Scientist: The starting design is a nanobody against an HK97 gp10 family phage protein from Streptomonospora, possibly just one domain of it.

The target sequence is MRNHDRLTPSQQEALLREIGRTLVKAAPRNWDELTLECDALFDFSTTKATAVLDDGSTEQVSTPAEVAVKLGQLRAGMYSPGKGTWYKAVYRVTRPGRFKVHYSYDEEPSFPIPTHDHDFLVDSRVYPRDNDATPDWLRRRLAAALEAEAIAKANGN

The nanobody sequence is QVQLQESGGGLVQAGGSLRLSCAASGRTFSLAEMGWFRKAPGKEREFVAAISLGDGYTYYADSVKGRFAFSRDNAKNTVYLQMNSLKPEDTAVYYCVASDDFFDFDNPNNPNLYWGQGTQVTVSS

The two are predicted to dock like this:
């Protein structure tokens, strides 16, 4: 994996600001708080955006495609050798213009359509982790994916 | 390349009112925020009030809430600050401020702010 493509803190902030500007443009006019949730693997991600409105109600916000692109750039640029990258991010925008982001490196991502163990193996080959940075749920998925791959090679070769 | 021109400052007695105006010209099509800061003698510049140009949302420093009211004229790229119930503590040079960026508008050290030249407001007791 490319250590030289790592984003600086300033570059990470610039991407986060671009994401926030895009969300604000997509938001309903009476929003008070925007939340963007991202669950991601290599080239596979989901995003969900919601607005809390000034009357306290909530509304789903359509996320422009460029948000997913920028989150992908952020995820790739936050890779640290032996530590991997994050699987989940929660990004909040409030008034007056502020944002806050939380990244989860060790929580299993959640997707609306079931994933295969192989999807995690692909991601881990791109963003490798040392054994001590590999949570138990990930270790189990990688072991299952490697076994399935070995069986496939024995049958298809 | 945004120019900001303030007007409406002056001398007023405590309890009085003034209306500040700010006209923006130049590259104004991308502006996201417009508002006001003030600098009192011996104090740092502080945020007063702003309007988000995208949806008209207004917000105020705690010290002026309920006394100051913001409005705008989109056709003229002009914003107004109605200042009521003025106090001697409101004495300051008031600066019109604008930004292309939604974020950190209320931070006087934000390098992305465009600043006007200021207009003096003096509130006597």
């Amino acid at each position: 994996m490319r250590n030289h493509d790592r984003l600086t803190p300033s570059q990470q902030e610039a991407l986060l600001r671009e994401i926030g500007r895009t969300l604000v443009k997509a938001a309903p006019r009476n929003w008070d708080e925007l939340t963007l949730e991202c669950d991601a693997l290599f080239d596979f991600s989901t995003t969900k955006a919601t607005a809390v409105l000034d009357d306290g109600s909530t509304e789903q916000v359509s996320t422009p495609a460029e948000v997913a692109v920028k989150l992908g750039q952020l995820r790739a640029g936050m890779y640290s050798p032996g530590k991997g990258t994050w699987y989940k991010a929660v990004y909040r925008v409030t008034r007056p213009g502020r944002f806050k982001v939380h990244y989860s490196y060790d929580e299993e991502p959640s997707f609306p359509i079931p994933t295969h163990d192989h999807d995690f193996l692909v991601d881990s080959r791109v963003y490798p982790r040392d054994n001590d940075a590999t949570p138990d749920w990930l270790r189990r998925r990688l072991a299952a994916a490697l076994e399935a791959e070995a069986i496939a090679k024995a049958n298809g070769n | 390349q945004v120019q900001l021109q303030e007007s409406g400052g002056g001398l007023v007695q405590a309890g009085g009112s003034l209306r500040l105006s700010c006209a923006a010209s130049g590259r104004t099509f991308s502006l996201a925020e417009m508002g006001w800061f003030r600098k009192a003698p011996g104090k740092e510049r502080e945020f007063v009030a702003a309007i988000s140009l995208g949806d008209g949302y207004t917000y105020y420093a705690d010290s002026v809430k309920g006394r100051f009211a913001f409005s705008r004229d989109n056709a003229k790229n002009t914003v107004y600050l109605q200042m009521n119930s003025l106090k001697p503590e409101d004495t300051a040079v008031y600066y019109c401020v604008a930004s292309d960026d939604f974020f950190d508008f209320d931070n006087p050290n934000n390098p992305n702010l465009y600043w006007g030249q200021g207009t003096q407001v003096t509130v006597s007791s």

How does it sit?

Colleague: All structures and outcomes here are computed rather than measured. Numbering runs sequentially along each chain, without an antibody scheme. The binder's CDR3 lies across a target helix and the neighbouring strands and loops. Its Phe102 touches the target's Val24, Trp31 and Gly97, while its Phe103 nestles among Arg17, Gly20, Val93, Gly97, Arg98 and Phe99. The binder's aspartates form salt bridges to target arginines: Asp101 to Arg17 and Arg21, Asp104 to Arg17 and Arg98, and Asp106 to Arg98.

In CDR2, the binder's Asp55 rests on the target's Arg29 and pairs with Arg95, Tyr57 leans on Arg95, and Tyr59 covers Pro96.

Scientist: Taking that as the baseline, does Asp101Ser in the binder compromise recognition of the target?

Colleague: Yes, predicted recognition is severely compromised. Asp101 bridges to the target's Arg17 and Arg21, whereas the mutant has no reliable placement, so its contacts are unknown. Serine is short and neutral, and presumably cannot satisfy those positive side chains.

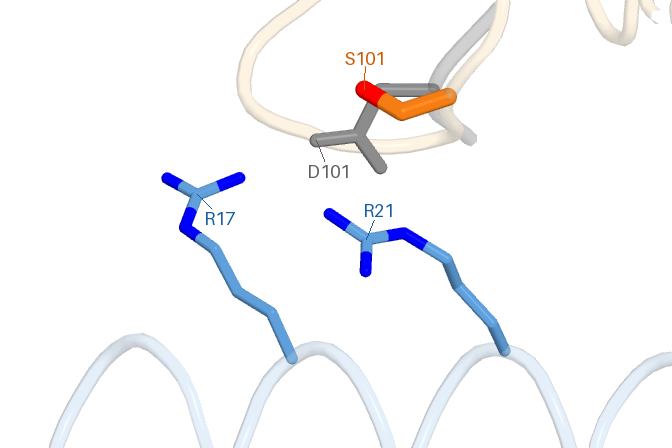
Asp101Ser laid onto the baseline's pose near the target's Arg17 and Arg21, with the old side chain gray, the new one orange and target residues blue. Only one of the repeated predictions is pictured each time, with dashes for its possible hydrogen bonds; the discussion ignores those that don't recur across predictions.

Scientist: How does the Gly54Tyr mutant fare against the baseline?

Colleague: It fares better in the prediction. Gly54, in CDR2, only grazes the target's Arg29, while tyrosine reaches Val24 and Lys25. The ring plausibly adds nonpolar contact with the valine and the lysine's hydrocarbon stem. This mutant becomes the baseline.

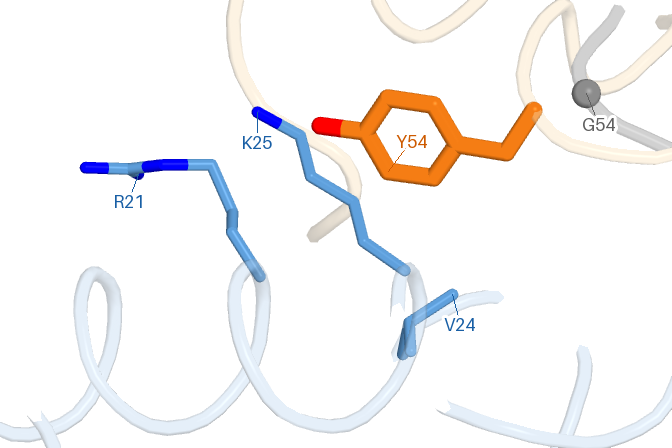
Gly54Tyr beside the target's Arg21, Val24 and Lys25.

Scientist: Does the Asp100Trp + Asp106Glu mutant hold on more tightly?

Colleague: Seemingly not; its predicted grip loosens. Tryptophan brushes the target's Arg21 as lightly as Asp100 does, and glutamate keeps the salt bridge to Arg98. Nearby, the binder's Phe103 gains a backbone hydrogen bond to Arg17, but Phe102 loses touch with Trp31. The larger side chains may disturb CDR3, though neither can be singled out. Both edits are dropped.

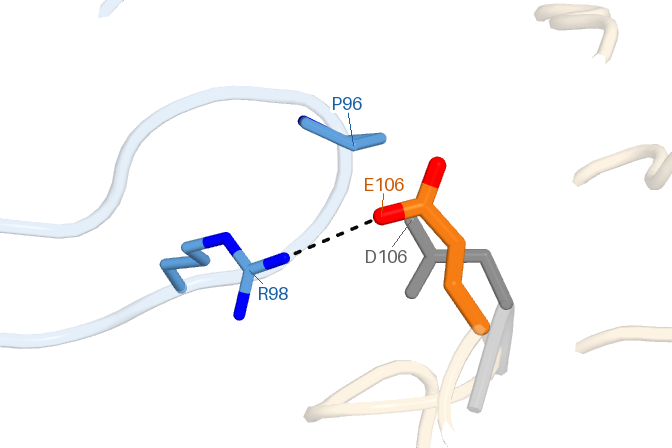
Asp106Glu with the target's Pro96 and Arg98.

Scientist: Is Tyr57Phe + Tyr59Val harmful or helpful?

Colleague: Very harmful, the prediction suggests. These CDR2 tyrosines lie against the target's Arg95 and Pro96, and without them no convincing complex emerges. Position 57 loses a hydroxyl and position 59 its whole ring. Aromatic faces stack well on proline, so valine may cover too little, but either edit could be responsible.

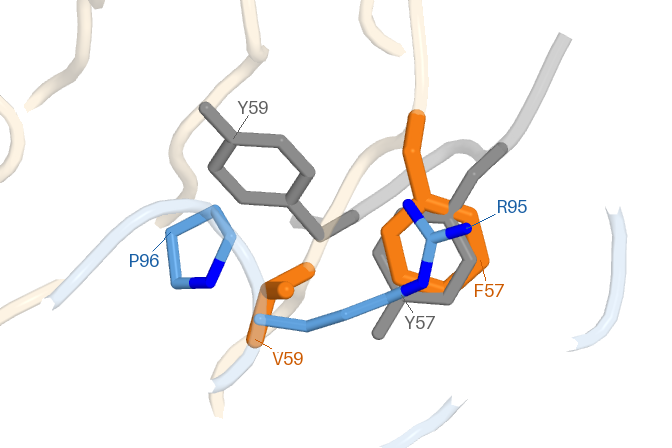
Tyr57Phe + Tyr59Val by the target's Arg95 and Pro96.

Scientist: Does Asp55Ser + Asp104Tyr represent an improvement in binding?

Colleague: No, a large predicted regression. Serine keeps its contacts with the target's Arg29 but gives up the salt bridge to Arg95. Tyr104 preserves a backbone hydrogen bond to Gly97 and rests on Arg98, but the bridges to Arg17 and Arg98 are gone. The pose shifts, and the binder's Phe102 trades Trp31 for Val93. Removing negative charge opposite so many arginines is the likely cost, though I cannot divide it between the edits.

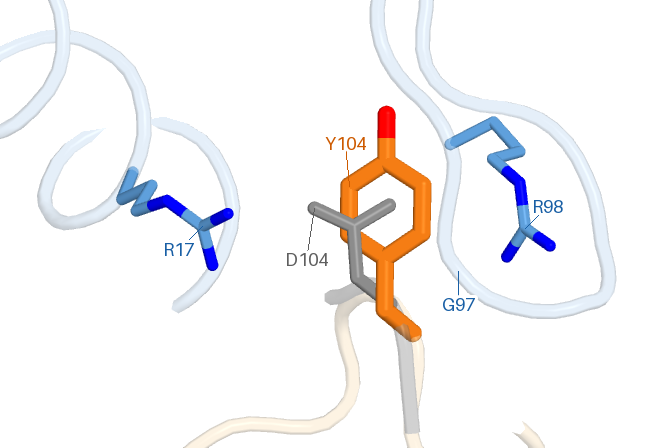
Asp104Tyr among the target's Arg17, Gly97 and Arg98.

Scientist: Suppose the baseline acquires Phe103Tyr. Which way would binding move?

Colleague: Sharply downward, by the prediction. Tyrosine still touches the target's Arg17 and Phe99, but loses phenylalanine's contacts with Gly20, Val93, Gly97 and Arg98. The binder's Phe102 picks up Val93 instead. Only a hydroxyl is added, so I infer a close-fitting site with little room for a polar tip.

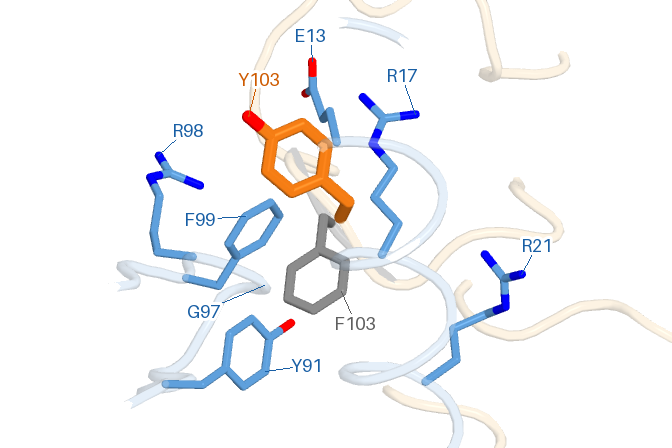
Phe103Tyr amid the target's Glu13, Arg17, Arg21, Tyr91, Gly97, Arg98 and Phe99.

Scientist: Does Phe102Ile + Asn112Tyr compromise recognition?

Colleague: No, predicted recognition improves. Isoleucine reaches the same target residues as Phe102, namely Val24, Trp31 and Gly97, so this nonpolar patch apparently needs no ring. Asn112 has no lasting target contact, whereas tyrosine lies against Arg17, and aromatic rings suit arginine's flat, charged end. The binder's Asp101 also comes to pack against Arg21, and Phe103 gains a backbone hydrogen bond to Arg17. The edits share the credit, and both join Tyr54 in the baseline.

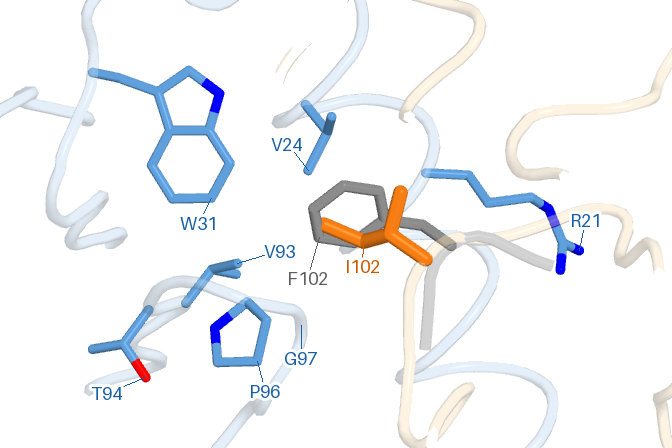
Phe102Ile near the target's Arg21, Val24, Trp31, Val93, Pro96 and Gly97.

Scientist: How does Tyr54Arg + Asp100Ser + Tyr112Thr compare with that baseline?

Colleague: It is predicted to fare far worse. Arg54 keeps the target's Lys25 but loses Val24, and brings positive charge to an already positive surface. Ser100 gives up a faint contact with Arg21, and Thr112 no longer reaches Arg17. The binder's Ile102 also comes away from Trp31 and Gly97. Lost packing and charge repulsion could both contribute.

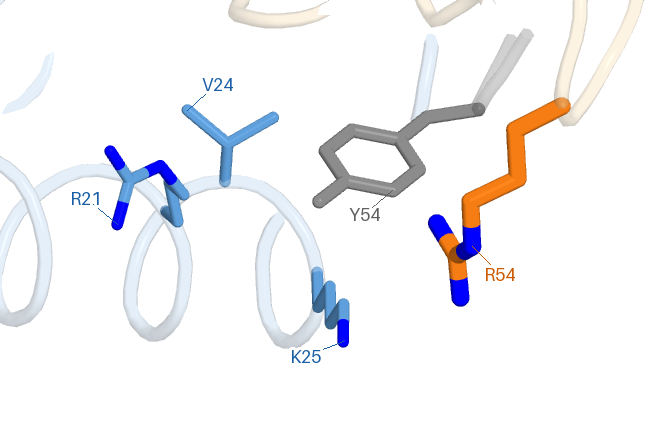
Tyr54Arg facing the target's Arg21, Val24 and Lys25.

Scientist: Does the Glu33Ser + Tyr54Gly + Tyr59Trp mutant grip more tightly?

Colleague: Seemingly yes, in the model. The restored glycine gives up the target's Val24 and Lys25 but makes a backbone hydrogen bond to Arg29. Tryptophan sits on Pro96 as tyrosine does, perhaps covering it better with its broader ring. Position 33, in CDR1, has no stable target contact before or after, so contacts cannot explain any part it plays. No edit is isolated, but Tyr54 is evidently dispensable in this combination. All three enter the baseline.

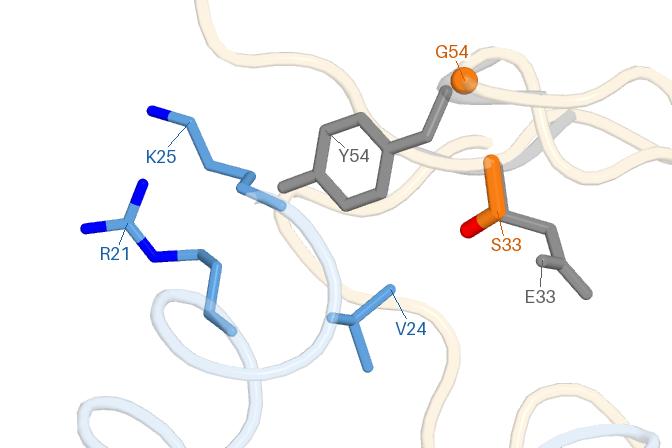
Tyr54Gly + Glu33Ser, with the target's Arg21, Val24 and Lys25.

Scientist: Would you call Trp59Tyr + Phe103Leu helpful or harmful?

Colleague: Strongly harmful, as modelled. Tyr59 still rests on the target's Pro96. Leucine touches Arg17, Gly20 and Phe99, with a backbone hydrogen bond to Arg17, but misses Val93, Gly97 and Arg98. The binder's Asp104 also loses its bridge to Arg98. Since earlier baselines carry Tyr59, I suspect the leucine, though it is not tested alone. Together with Phe103Tyr, this suggests the site wants phenylalanine's particular shape.

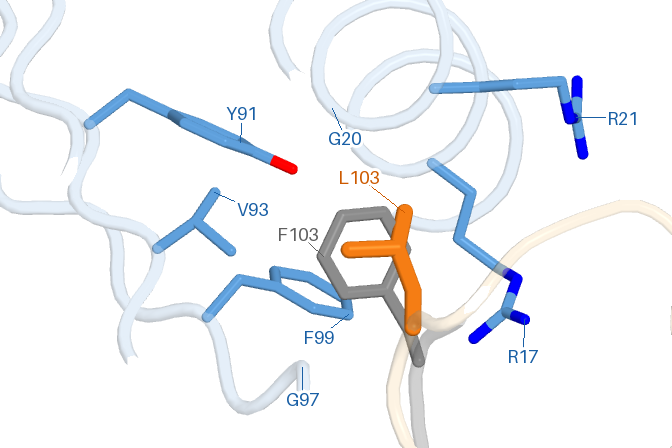
Phe103Leu among the target's Arg17, Gly20, Arg21, Tyr91, Val93, Gly97 and Phe99.

Scientist: Is Asp101Trp an improvement in binding?

Colleague: No, it is a steep predicted setback. In this baseline, Asp101 pairs with the target's Arg17 and packs against Arg21; with tryptophan, the binder's position becomes uncertain. Small serine and bulky tryptophan both do badly here, which points to the negative charge they both lack.

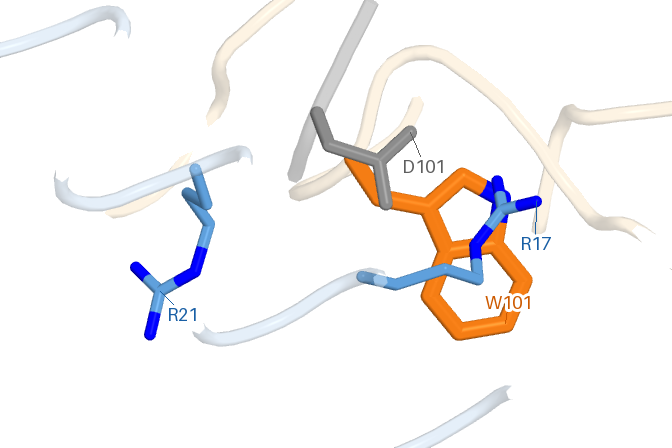
Asp101Trp laid onto the baseline's pose beside the target's Arg17 and Arg21.

Scientist: If the baseline took on Asp55Glu + Asp106Leu, where would binding go?

Colleague: Most likely a long way down, the prediction says. Asp55 and Asp106 bridge to the target's Arg95 and Arg98 respectively, and the mutant yields no trustworthy arrangement. Leucine cannot form a salt bridge, while glutamate keeps the charge but may carry it too far out. Either could account for the drop.

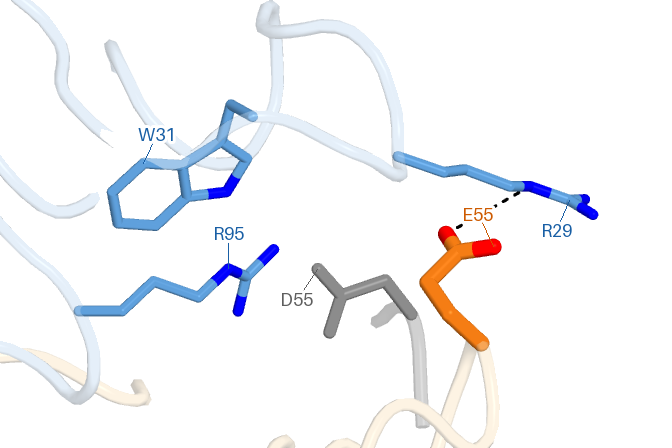
Asp55Glu near the target's Arg29, Trp31 and Arg95.

Scientist: Does recognition suffer with Tyr57Gln + Trp59Phe + Tyr112Glu?

Colleague: Yes, it is predicted to suffer greatly. In the baseline, Tyr57 lies on the target's Arg95 and Pro96, Trp59 on Pro96, and Tyr112 on Arg17. The mutant cannot be placed with confidence. Two rings are removed and another shrinks, so lost packing is a reasonable guess. Glutamate might in principle pair with Arg17, but it does not rescue this combination.

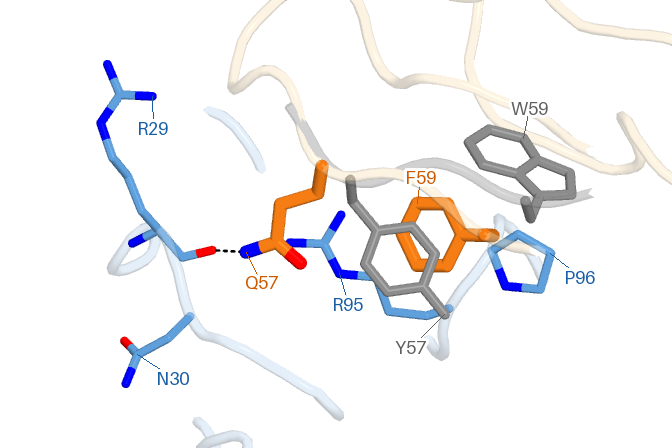
Tyr57Gln + Trp59Phe by the target's Arg29, Asn30, Arg95 and Pro96.

Scientist: Briefly, how does the Asp55Tyr mutant fare?

Colleague: Much worse than the baseline, as computed. Tyrosine touches the target's Arg95, but the salt bridge disappears, along with the packing against Arg29. This edit stands alone, so position 55 itself matters. A short acidic side chain appears to suit it, consistent with the mutants containing serine or glutamate there.

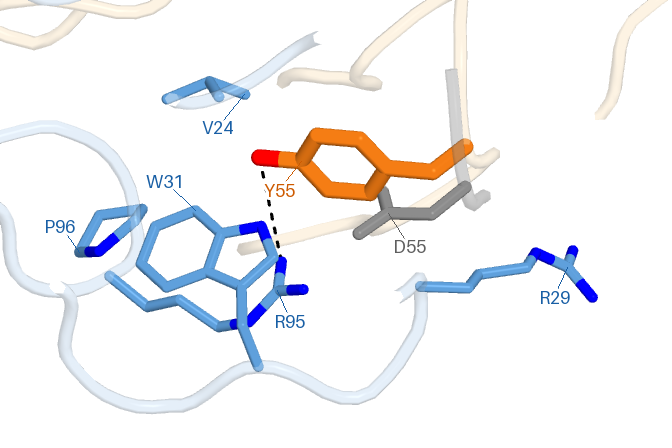
Asp55Tyr with the target's Val24, Arg29, Trp31, Arg95 and Pro96.

Scientist: Does the Asp100Asn mutant hold the target more tightly?

Colleague: Seemingly not; its predicted grip stays similar. Asp100 hardly meets the target's Arg21, and the asparagine mutant makes a backbone hydrogen bond to it without a clear gain. Unlike at neighbouring position 101, the charge seems expendable. The baseline keeps Asp100.

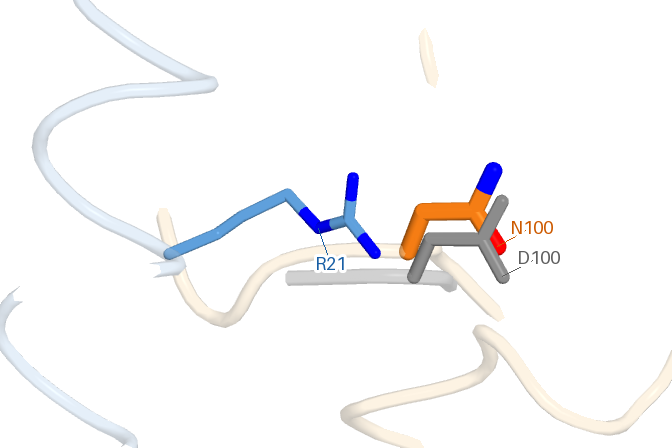
Asp100Asn next to the target's Arg21.

Scientist: Which design comes out best overall?

Colleague: The one carrying Glu33Ser + Tyr59Trp + Phe102Ile + Asn112Tyr, with position 54 back at glycine. It is predicted to bind far better than the start, and its modelled interface is confident.

Its sequence is QVQLQESGGGLVQAGGSLRLSCAASGRTFSLASMGWFRKAPGKEREFVAAISLGDGYTWYADSVKGRFAFSRDNAKNTVYLQMNSLKPEDTAVYYCVASDDIFDFDNPNNPYLYWGQGTQVTVSS

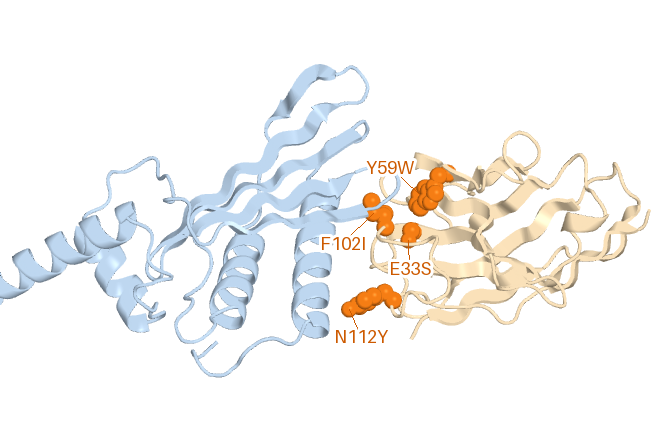
The whole final complex, with the target pale blue, the binder pale orange and side chains that differ from the start as orange spheres.

Scientist: So what does this target want from a binder?

Colleague: The predictions favor nonpolar packing surrounded by acids that meet the target's arginines. On the binder, the clearest requirements are Phe103 in the site around the target's Gly20, Val93 and Phe99, Asp101 facing Arg17 and Arg21, and Asp55 facing Arg95. Acids at 104 and 106, pairing with Arg98, also look worth keeping, although that evidence comes from combined edits.

With the same caveat, they favor isoleucine at 102 against the target's Val24 and Trp31, tyrosine at 57 and tryptophan at 59 over Arg95 and Pro96, and tyrosine at 112 on Arg17. Position 54 accepts glycine or tyrosine, depending on context, and position 100 accepts aspartate or asparagine. The predictions argue against neutralizing the bridging aspartates, altering the ring at 103, stripping aromatic cover from Pro96 and, more tentatively, placing positive charge beside Lys25.